A cysteine, the only one in its sequence, sits among the alanines of a short helix in a bacterial MmcQ/YjbR family DNA-binding protein. That protein is the target here, and the binder is an antibody Fv.

Target sequence: MDRITVNPLTFADVCALAATLPSVEVGTSYGTPALKVRDKAFARLWEDGTTLVLKVPFAVRDHLLASAPATYFVTDHYLGYPAVLVRLGAANTEELTPLLEEAWRQVAPKRLLQEHERLHGDSKSQPG

Starting binder: VH: EVQLVESGGGLVQPGGSLRLSCAASEFTSSNDVMSWVRQAPGKGLEWVSVIYGKNLTVYADSVKGRFTISRDSSKNTLYLQMNSLRAEDTAVYYCARGEYGLYFDYWGQGTLVTVSS VL: DIQMTQPPSPLFASVGDRVTITCRASQSIQNRLAWYQQKPGKAPKLLIYKASNLQSGVPSRFSGSGSETEFTLTISSLQPDDFATYYCQQDFDPYATFGQGTKVEIK

Predicted starting complex, target first:
């Protein structure tokens, strides 16, 4: 499996991908950069500087771990948390973008979710 | 070809406010990363703030809480609202653009802000 | 914060010299380093991005190398137009940090 090895993604690239989501701010969590909405983190850089900790439901994590283990993993520490670890050196923007939006939805206040749905007009016709 | 033109600089007293503008001739990507970078007279470059896309912002510690970056994509304009200005904010302020990151391939000519009593 | 360190200025050189300017990061930044040239009264100009990629329109006498914490800008044969100040800058984090600059002056 070949990934973008010449130009690995960084947390700065993740910020650019998340820039379309409402009210996202860059902050810190455990001394590393994090993406937050109203002080609730949905993504953060792991201490190694190259791995993203991303909030996902357990079922989504199980799928990611099974389908793309070169990119997605979990450690014993994170087993009980609804999160997956993403190797940014193996990730691609096409896969990561919708995961970031879903993570944002898990923490965004109800008011922001309603505004986001209104601006997209047809999102209520799930499933797509 | 993208051209960036800053305006709004001038002389202001400590504690005062200014709003800088940066007009762009065109934007070719929704992924543009826009920054303000300043340079005090005789000194080096100092990054001030960035806006990713529409509203994801990051600030240097030296300006956090006092400066606000924003952009109006309908006018192709970047803004920097500077409040509670201090003497150490005196600098030429550059508008800068990067297509997919904080490496800036386009720069404006700068606008001078002088904070002096 | 990631600190970027350049050797003290100025660096004296003659036309035709091979000039090497170094830049050190306080921690690994992979290849996320840019180099800029700035002349008095002018805005900076991007020369190199991602450590070694030459920006369009920049003469081929400029090159960049290095990774992780140690980076080098090389001018293979210095031209009169190259007397300027050179800044390194990291873009590994969602904020930028510049080195203090290295001024190349005529010997």
């Amino acid at each position: 499996m070949d990934r973008i090895t010449v130009n690995p993604l960084t947390f700065a690239d993740v910020c650019a991908l998340a820039a379309t989501l409402p009210s996202v701010e860059v902050g810190t969590s455990y001394g590393t950069p994090a993406l937050k909405v109203r002080d609730k983190a949905f993504a953060r850089l792991w201490e190694d500087g190259t791995t993203l900790v991303l909030k996902v439901p357990f079922a989504v994590r199980d799928h990611l771990l099974a389908s793309a283990p070169a990119t997605y993993f979990v450690t014993d520490h994170y087993l009980g948390y609804p999160a997956v670890l993403v190797r940014l050196g193996a990730a691609n923007t096409e896969e990561l973008t919708p995961l970031l939006e879903e993570a944002w939805r898990q923490v965004a206040p109800k008011r922001l979710l309603q505004e986001h749905e209104r601006l997209h007009g047809d999102s209520k016709s799930q499933p797509g | 070809e993208v051209q960036l033109v800053e305006s709004g600089g001038g002389l202001v007293q400590p504690g005062g406010s200014l709003r800088l503008s940066c007009a762009a001739s065109e934007f070719t990507s929704s992924n543009d990363v826009m920054s303000w970078v300043r340079q005090a007279p005789g000194k080096g470059l100092e990054w001030v703030s960035v806006i990713y896309g529409k509203n994801l912002t990051v600030y240097a510690d030296s300006v956090k809480g006092r400066f606000t970056i924003s952009r109006d994509s309908s006018k192709n304009t970047l803004y920097l609202q500077m409040n509670s200005l201090r003497a150490e904010d005196t600098a030429v302020y550059y508008c800068a653009r990067g297509e997919y990151g904080l490496y800036f391939d386009y720069w404006g000519q700068g606008t001078l802000v002088t904070v002096s009593s | 914060d990631i600190q970027m360190t350049q050797p003290p200025s100025p660096l004296f050189a003659s036309v035709g010299d091979r000039v090497t300017i170094t830049c050190r990061a306080s921690q690994s930044i992979q290849n996320r380093l840019a180099w800029y040239q700035q002349k008095p009264g002018k805005a900076p100009k991007l020369l190199i991005y991602k450590a070694s990629n030459l920006q369009s329109g920049v003469p081929s006498r400029f090159s960049g190398s290095g990774s992780e914490t140690e980076f080098t800008l090389t001018i293979s044969s210095l031209q009169p137009d190259d007397f300027a100040t050179y800044y390194c800058q990291q873009d590994f984090d969602p904020y930028a940090t510049f080195g203090q600059g290295t001024k190349v002056e005529i010997k």

All structures and outcomes below are computed predictions, untested by experiment. Residues are numbered sequentially along each chain, without an antibody numbering scheme. Each step is compared with the baseline, the best design so far. The first baseline is the starting binder, which the model cannot place on the target with confidence.

## Step 1: heavy-chain Y52K

Heavy-chain Y52K is expected to weaken the complex with the target. The edit replaces an aromatic ring in CDR-H2 with a flexible, positively charged side chain. Neither version has a reliable pose, so there are no contacts to explain the loss. The starting binder remains the baseline.

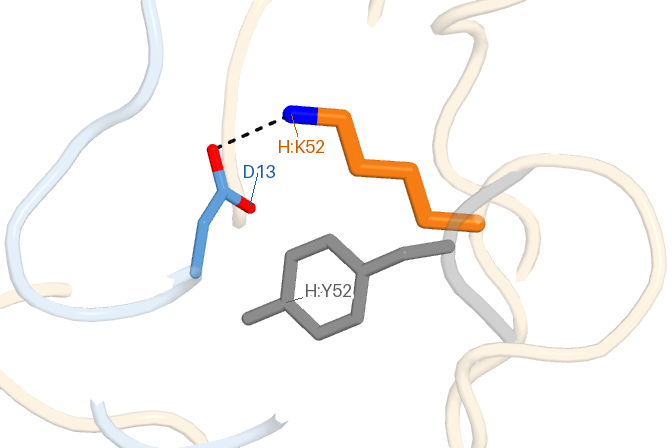
Heavy-chain Y52K with target D13, the old binder laid onto the new pose; in the close-ups the old side chain is gray, the new one orange and the target's residues blue. Throughout, dashed lines are the polar contacts of just the one model drawn; some don't hold up in repeat predictions, and the text doesn't count them.

## Step 2: heavy-chain Y52T

The predicted effect of heavy-chain Y52T on binding is negative. Threonine keeps a hydroxyl but is much shorter than tyrosine, and the pose stays uncertain. Since a long charged residue and a small polar one both fall short, the ring may be what matters. Y52 stays.

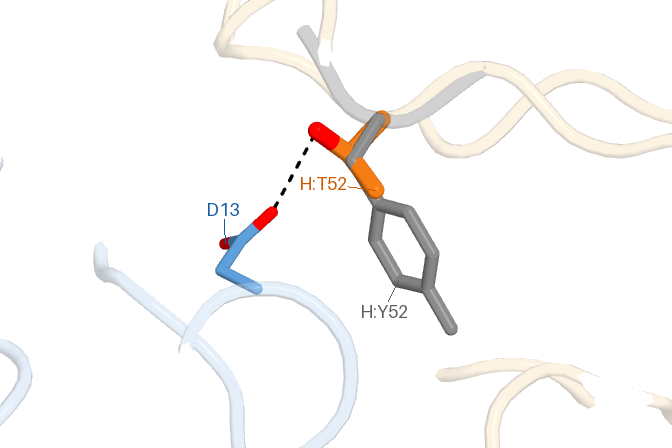
Heavy-chain Y52T with target D13, the old binder laid onto the new pose.

## Step 3: heavy-chain L56V

Introducing heavy-chain L56V increases the binder's predicted affinity for the target. With leucine at this CDR-H2 position there is no dependable pose. With valine one emerges, and the side chain rests against target A18 and A19 in the helix and V24 in the loop beyond it.

These small nonpolar residues suit a hydrocarbon partner. Valine is a carbon shorter than leucine and branches closer to the backbone, so it plausibly fits a shallow surface more closely. The variant becomes the baseline.

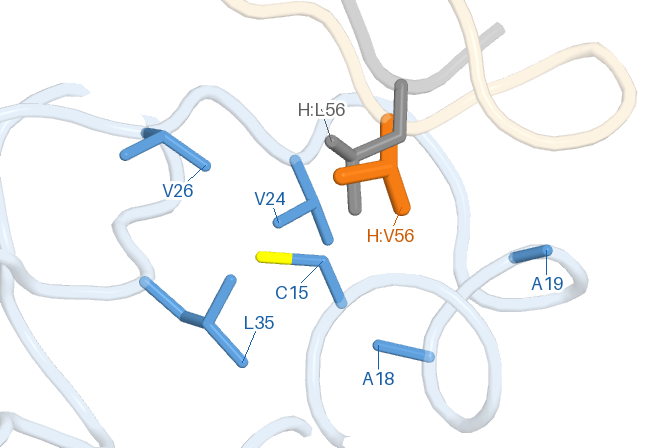
Heavy-chain L56V with target C15, A18, A19, V24, V26 and L35.

## Step 4: heavy-chain N55S

For the heavy-chain N55S variant, the predicted verdict is an improved binder. In CDR-H2, the asparagine hydrogen-bonds to the backbone of target A19, lies against L21 and P22, and pairs its own backbone with that of V24. Serine preserves the links to A19, P22 and V24, and turns the L21 contact into a hydrogen bond to that residue's backbone.

Nearby, heavy-chain V56 now reaches target C15, and heavy-chain T57 gains a hydrogen bond to the backbone of target V24. The shorter polar side chain probably lets the loop settle against the end of the helix. The edit is carried forward.

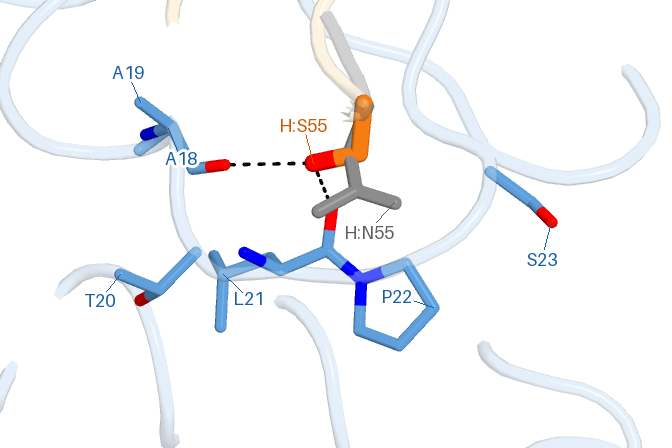
Heavy-chain N55S with target A18, A19, T20, L21, P22 and S23.

## Step 5: light-chain D93S

Light-chain D93S is expected to weaken the complex greatly. The aspartate in CDR-L3 only grazes target A12, yet with serine the model no longer settles on a pose. So faint a contact does not explain so large a loss. The carboxylate may help to shape its own loop, though that is conjecture. D93 is retained.

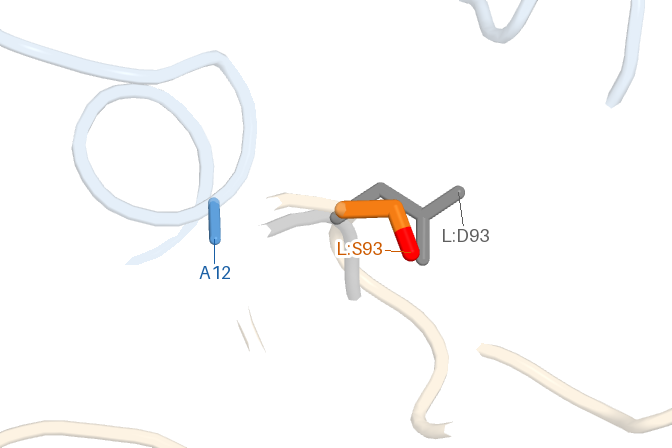
Light-chain D93S with target A12.

## Step 6: heavy-chain G53Y and light-chain F92Y

The predicted effect of heavy-chain G53Y together with light-chain F92Y is positive. In CDR-H2, the glycine just brushes target A19, whereas the tyrosine lies across A19 and T20. In CDR-L3, the added hydroxyl changes nothing evident: both phenylalanine and tyrosine rest on target T10 and hydrogen-bond to it through their backbone.

There are costs as well. Heavy-chain S55 loses its backbone pairing with target V24, heavy-chain T57 loses its bond to the same residue, and heavy-chain V56 leaves target A19. This step alone cannot apportion the net gain between the edits, and both enter the baseline.

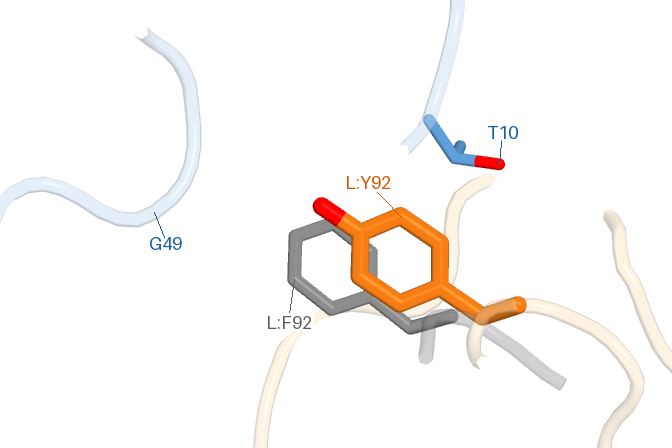
Light-chain F92Y with target T10 and G49.

## Step 7: light-chain R32T

Introducing light-chain R32T sharply decreases predicted affinity. The arginine in CDR-L1 forms a salt bridge with target D13 and a hydrogen bond to the backbone of target P8, tying the helix and the preceding loop to the light chain. With threonine, no reliable pose remains.

A short, neutral side chain has neither arginine's reach nor its charge, which is the likely reason for the loss. The baseline keeps R32.

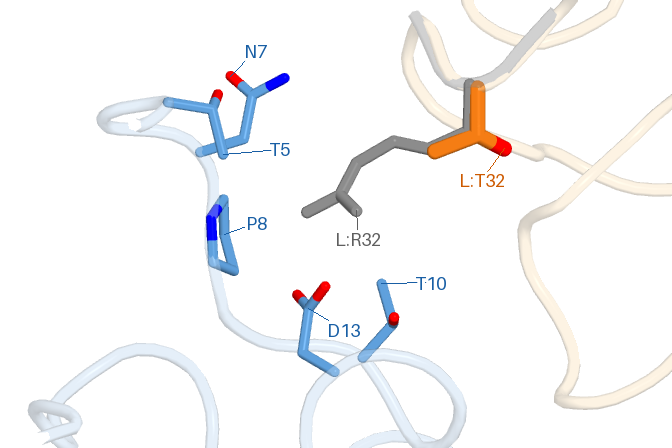
Light-chain R32T with target T5, N7, P8, T10 and D13, the variant laid onto the earlier design's pose.

## Step 8: heavy-chain K54P

The heavy-chain K54P variant is predicted to be a severely impaired binder. The lysine makes only glancing contact with target A19, but proline leaves the whole placement uncertain. Proline restricts backbone geometry and removes the amide hydrogen, so it may distort CDR-H2 right beside the hydrogen bonds of heavy-chain S55. The edit is dropped.

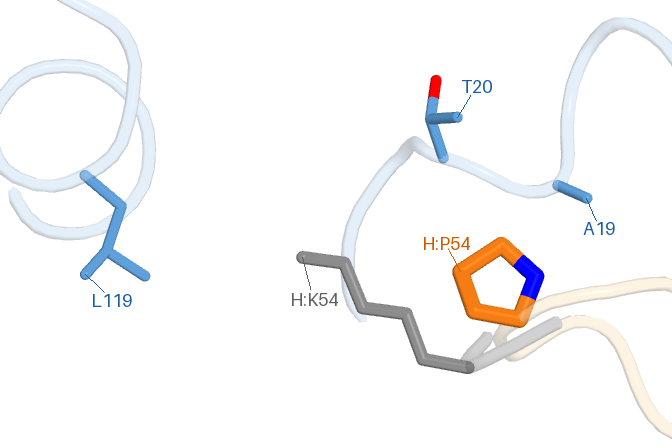
Heavy-chain K54P with target A19, T20 and L119.

## Step 9: heavy-chain Y103L

Heavy-chain Y103L is expected to weaken the complex. The tyrosine in CDR-H3 has no lasting contact with the target, while leucine comes to rest against target R3. The contacts therefore do not explain the decline, and they show that a new contact need not be a gain. The ring may support the Fv from within. Y103 stays.

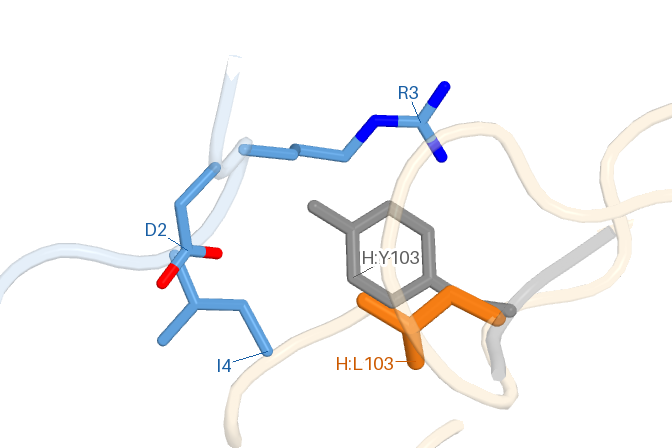
Heavy-chain Y103L with target D2, R3 and I4.

## Step 10: heavy-chain V58M

The predicted effect of heavy-chain V58M is strongly negative. Valine in CDR-H2 sits against V26 on a target strand, and with methionine the pose becomes unreliable. Valine is compact and favors an extended backbone, so the longer, more flexible methionine may fit poorly here despite being nonpolar too. The baseline is unchanged.

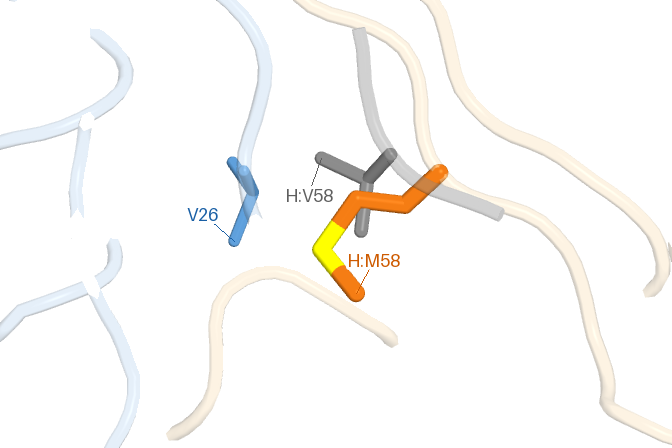
Heavy-chain V58M with target V26.

## Step 11: heavy-chain L102Q

Introducing heavy-chain L102Q increases predicted affinity. Leucine in CDR-H3 lightly touches target A12, and glutamine makes no persistent contact at all, so the gain is not visible in the contacts. One possibility is that a polar amide suits a partly exposed position better than a hydrophobic group with little to cover. The edit joins the baseline.

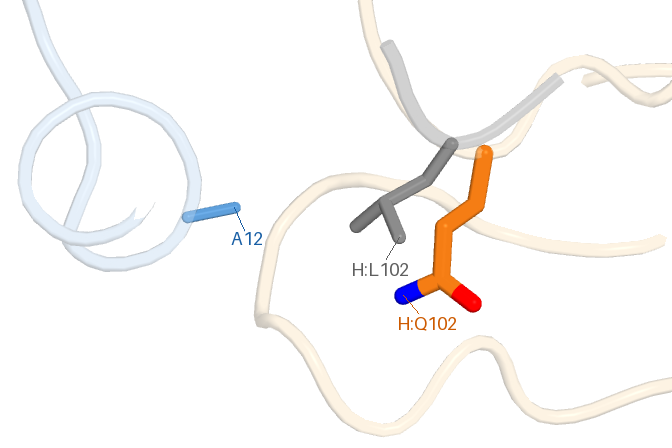
Heavy-chain L102Q with target A12.

## Step 12: heavy-chain Y53G

For heavy-chain Y53G, the predicted verdict is a roughly equivalent binder. Returning to glycine gives up the ring's contact with target A19 and T20, leaving a faint touch on A19, while heavy-chain S55 recovers its backbone pairing with target V24. The two effects may offset each other.

The ring is thus dispensable in this background. That hints that light-chain F92Y contributed in step 6, although it is never tested alone. The baseline keeps Y53.

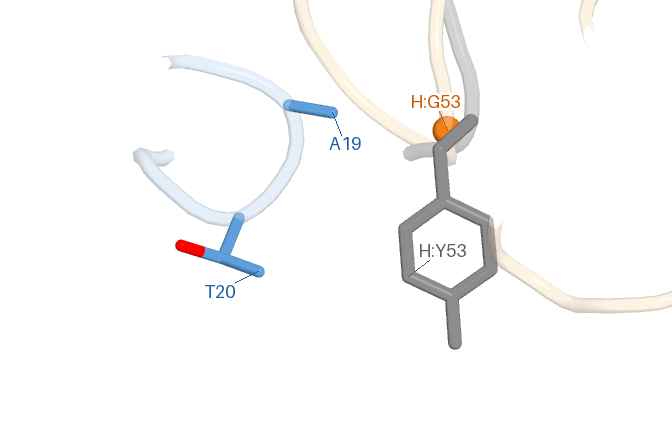
Heavy-chain Y53G with target A19 and T20.

## Step 13: heavy-chain Y52F and V58I

Heavy-chain Y52F and V58I together are expected to weaken the complex greatly. In the baseline, Y52 covers target C15 and A16, and V58 meets target V26. After the loss of a hydroxyl from one and the addition of a carbon to the other, the model finds no trustworthy pose.

Neither edit can be blamed alone. Crowding at position 58 would agree with the methionine result, but the tyrosine hydroxyl may matter too, in which case a ring alone is not enough at position 52. Both edits are discarded.

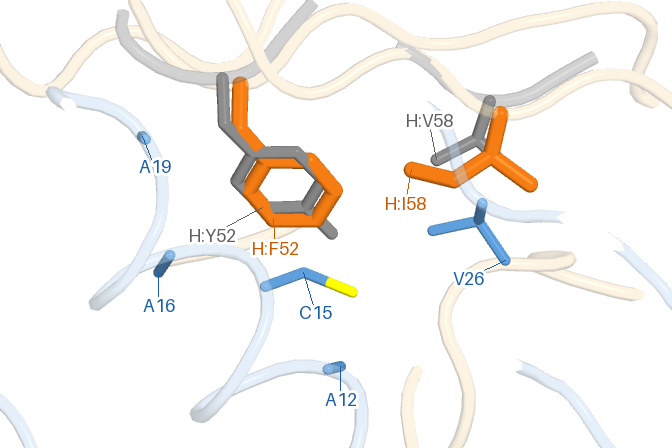
Heavy-chain Y52F and V58I with target A12, C15, A16, A19 and V26.

## Step 14: heavy-chain K54R

The predicted effect of heavy-chain K54R is about neutral. In the current baseline, the lysine's backbone hydrogen-bonds to the backbone of target A19, whereas arginine only skims A19 and target H120. Arginine keeps the positive charge and an ordinary backbone. Set beside the proline result, this suggests that loop geometry matters more here than the particular basic side chain. K54 is retained.

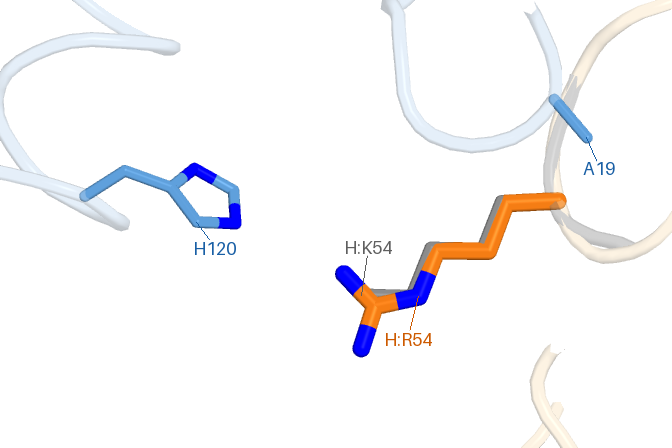
Heavy-chain K54R with target A19 and H120.

## The resulting design

The best design is the baseline reached in step 11, carrying heavy-chain G53Y, N55S, L56V and L102Q with light-chain F92Y. It has a confidently modelled interface and is predicted to bind far better than the starting binder.

Final binder: VH: EVQLVESGGGLVQPGGSLRLSCAASEFTSSNDVMSWVRQAPGKGLEWVSVIYYKSVTVYADSVKGRFTISRDSSKNTLYLQMNSLRAEDTAVYYCARGEYGQYFDYWGQGTLVTVSS VL: DIQMTQPPSPLFASVGDRVTITCRASQSIQNRLAWYQQKPGKAPKLLIYKASNLQSGVPSRFSGSGSETEFTLTISSLQPDDFATYYCQQDYDPYATFGQGTKVEIK

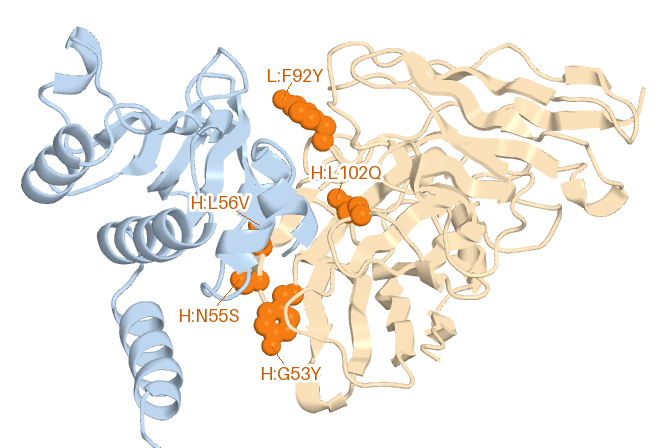
The whole final complex, with the target pale blue, the binder pale orange and the side chains that differ from the start as orange spheres.

## What the target asks of a binder

The predictions favor a close fit by CDR-H2 along the cysteine-bearing helix and the loop and strand after it. They prefer tyrosine at heavy-chain 52 over target C15 and A16, and compact valines at heavy-chain 56, against target C15, A18, A19 and V24, and at heavy-chain 58, against target V26.

Much of the polar recognition uses the target's backbone. A small serine at heavy-chain 55 bonds to target A19 and L21, while heavy-chain K54 pairs backbones with target A19, and heavy-chain T57 with target V24 and V26.

On the light chain, the predictions favor a long, positive side chain at position 32 to meet target D13 and P8. Around it in the model, light-chain Q30 and N31 hydrogen-bond to target P8 and N7 respectively, light-chain Y92 rests on target T10, and light-chain P94 lies against target F11, A12 and C15.

There is latitude for glycine at heavy-chain 53 and arginine at 54, and glutamine is preferred to leucine at 102. The predictions argue against proline at heavy-chain 54, larger side chains at heavy-chain 56 and 58, and the loss of heavy-chain Y52 or light-chain R32. They also favor keeping light-chain D93 and heavy-chain Y103, which appear to matter despite having little or no contact with the target.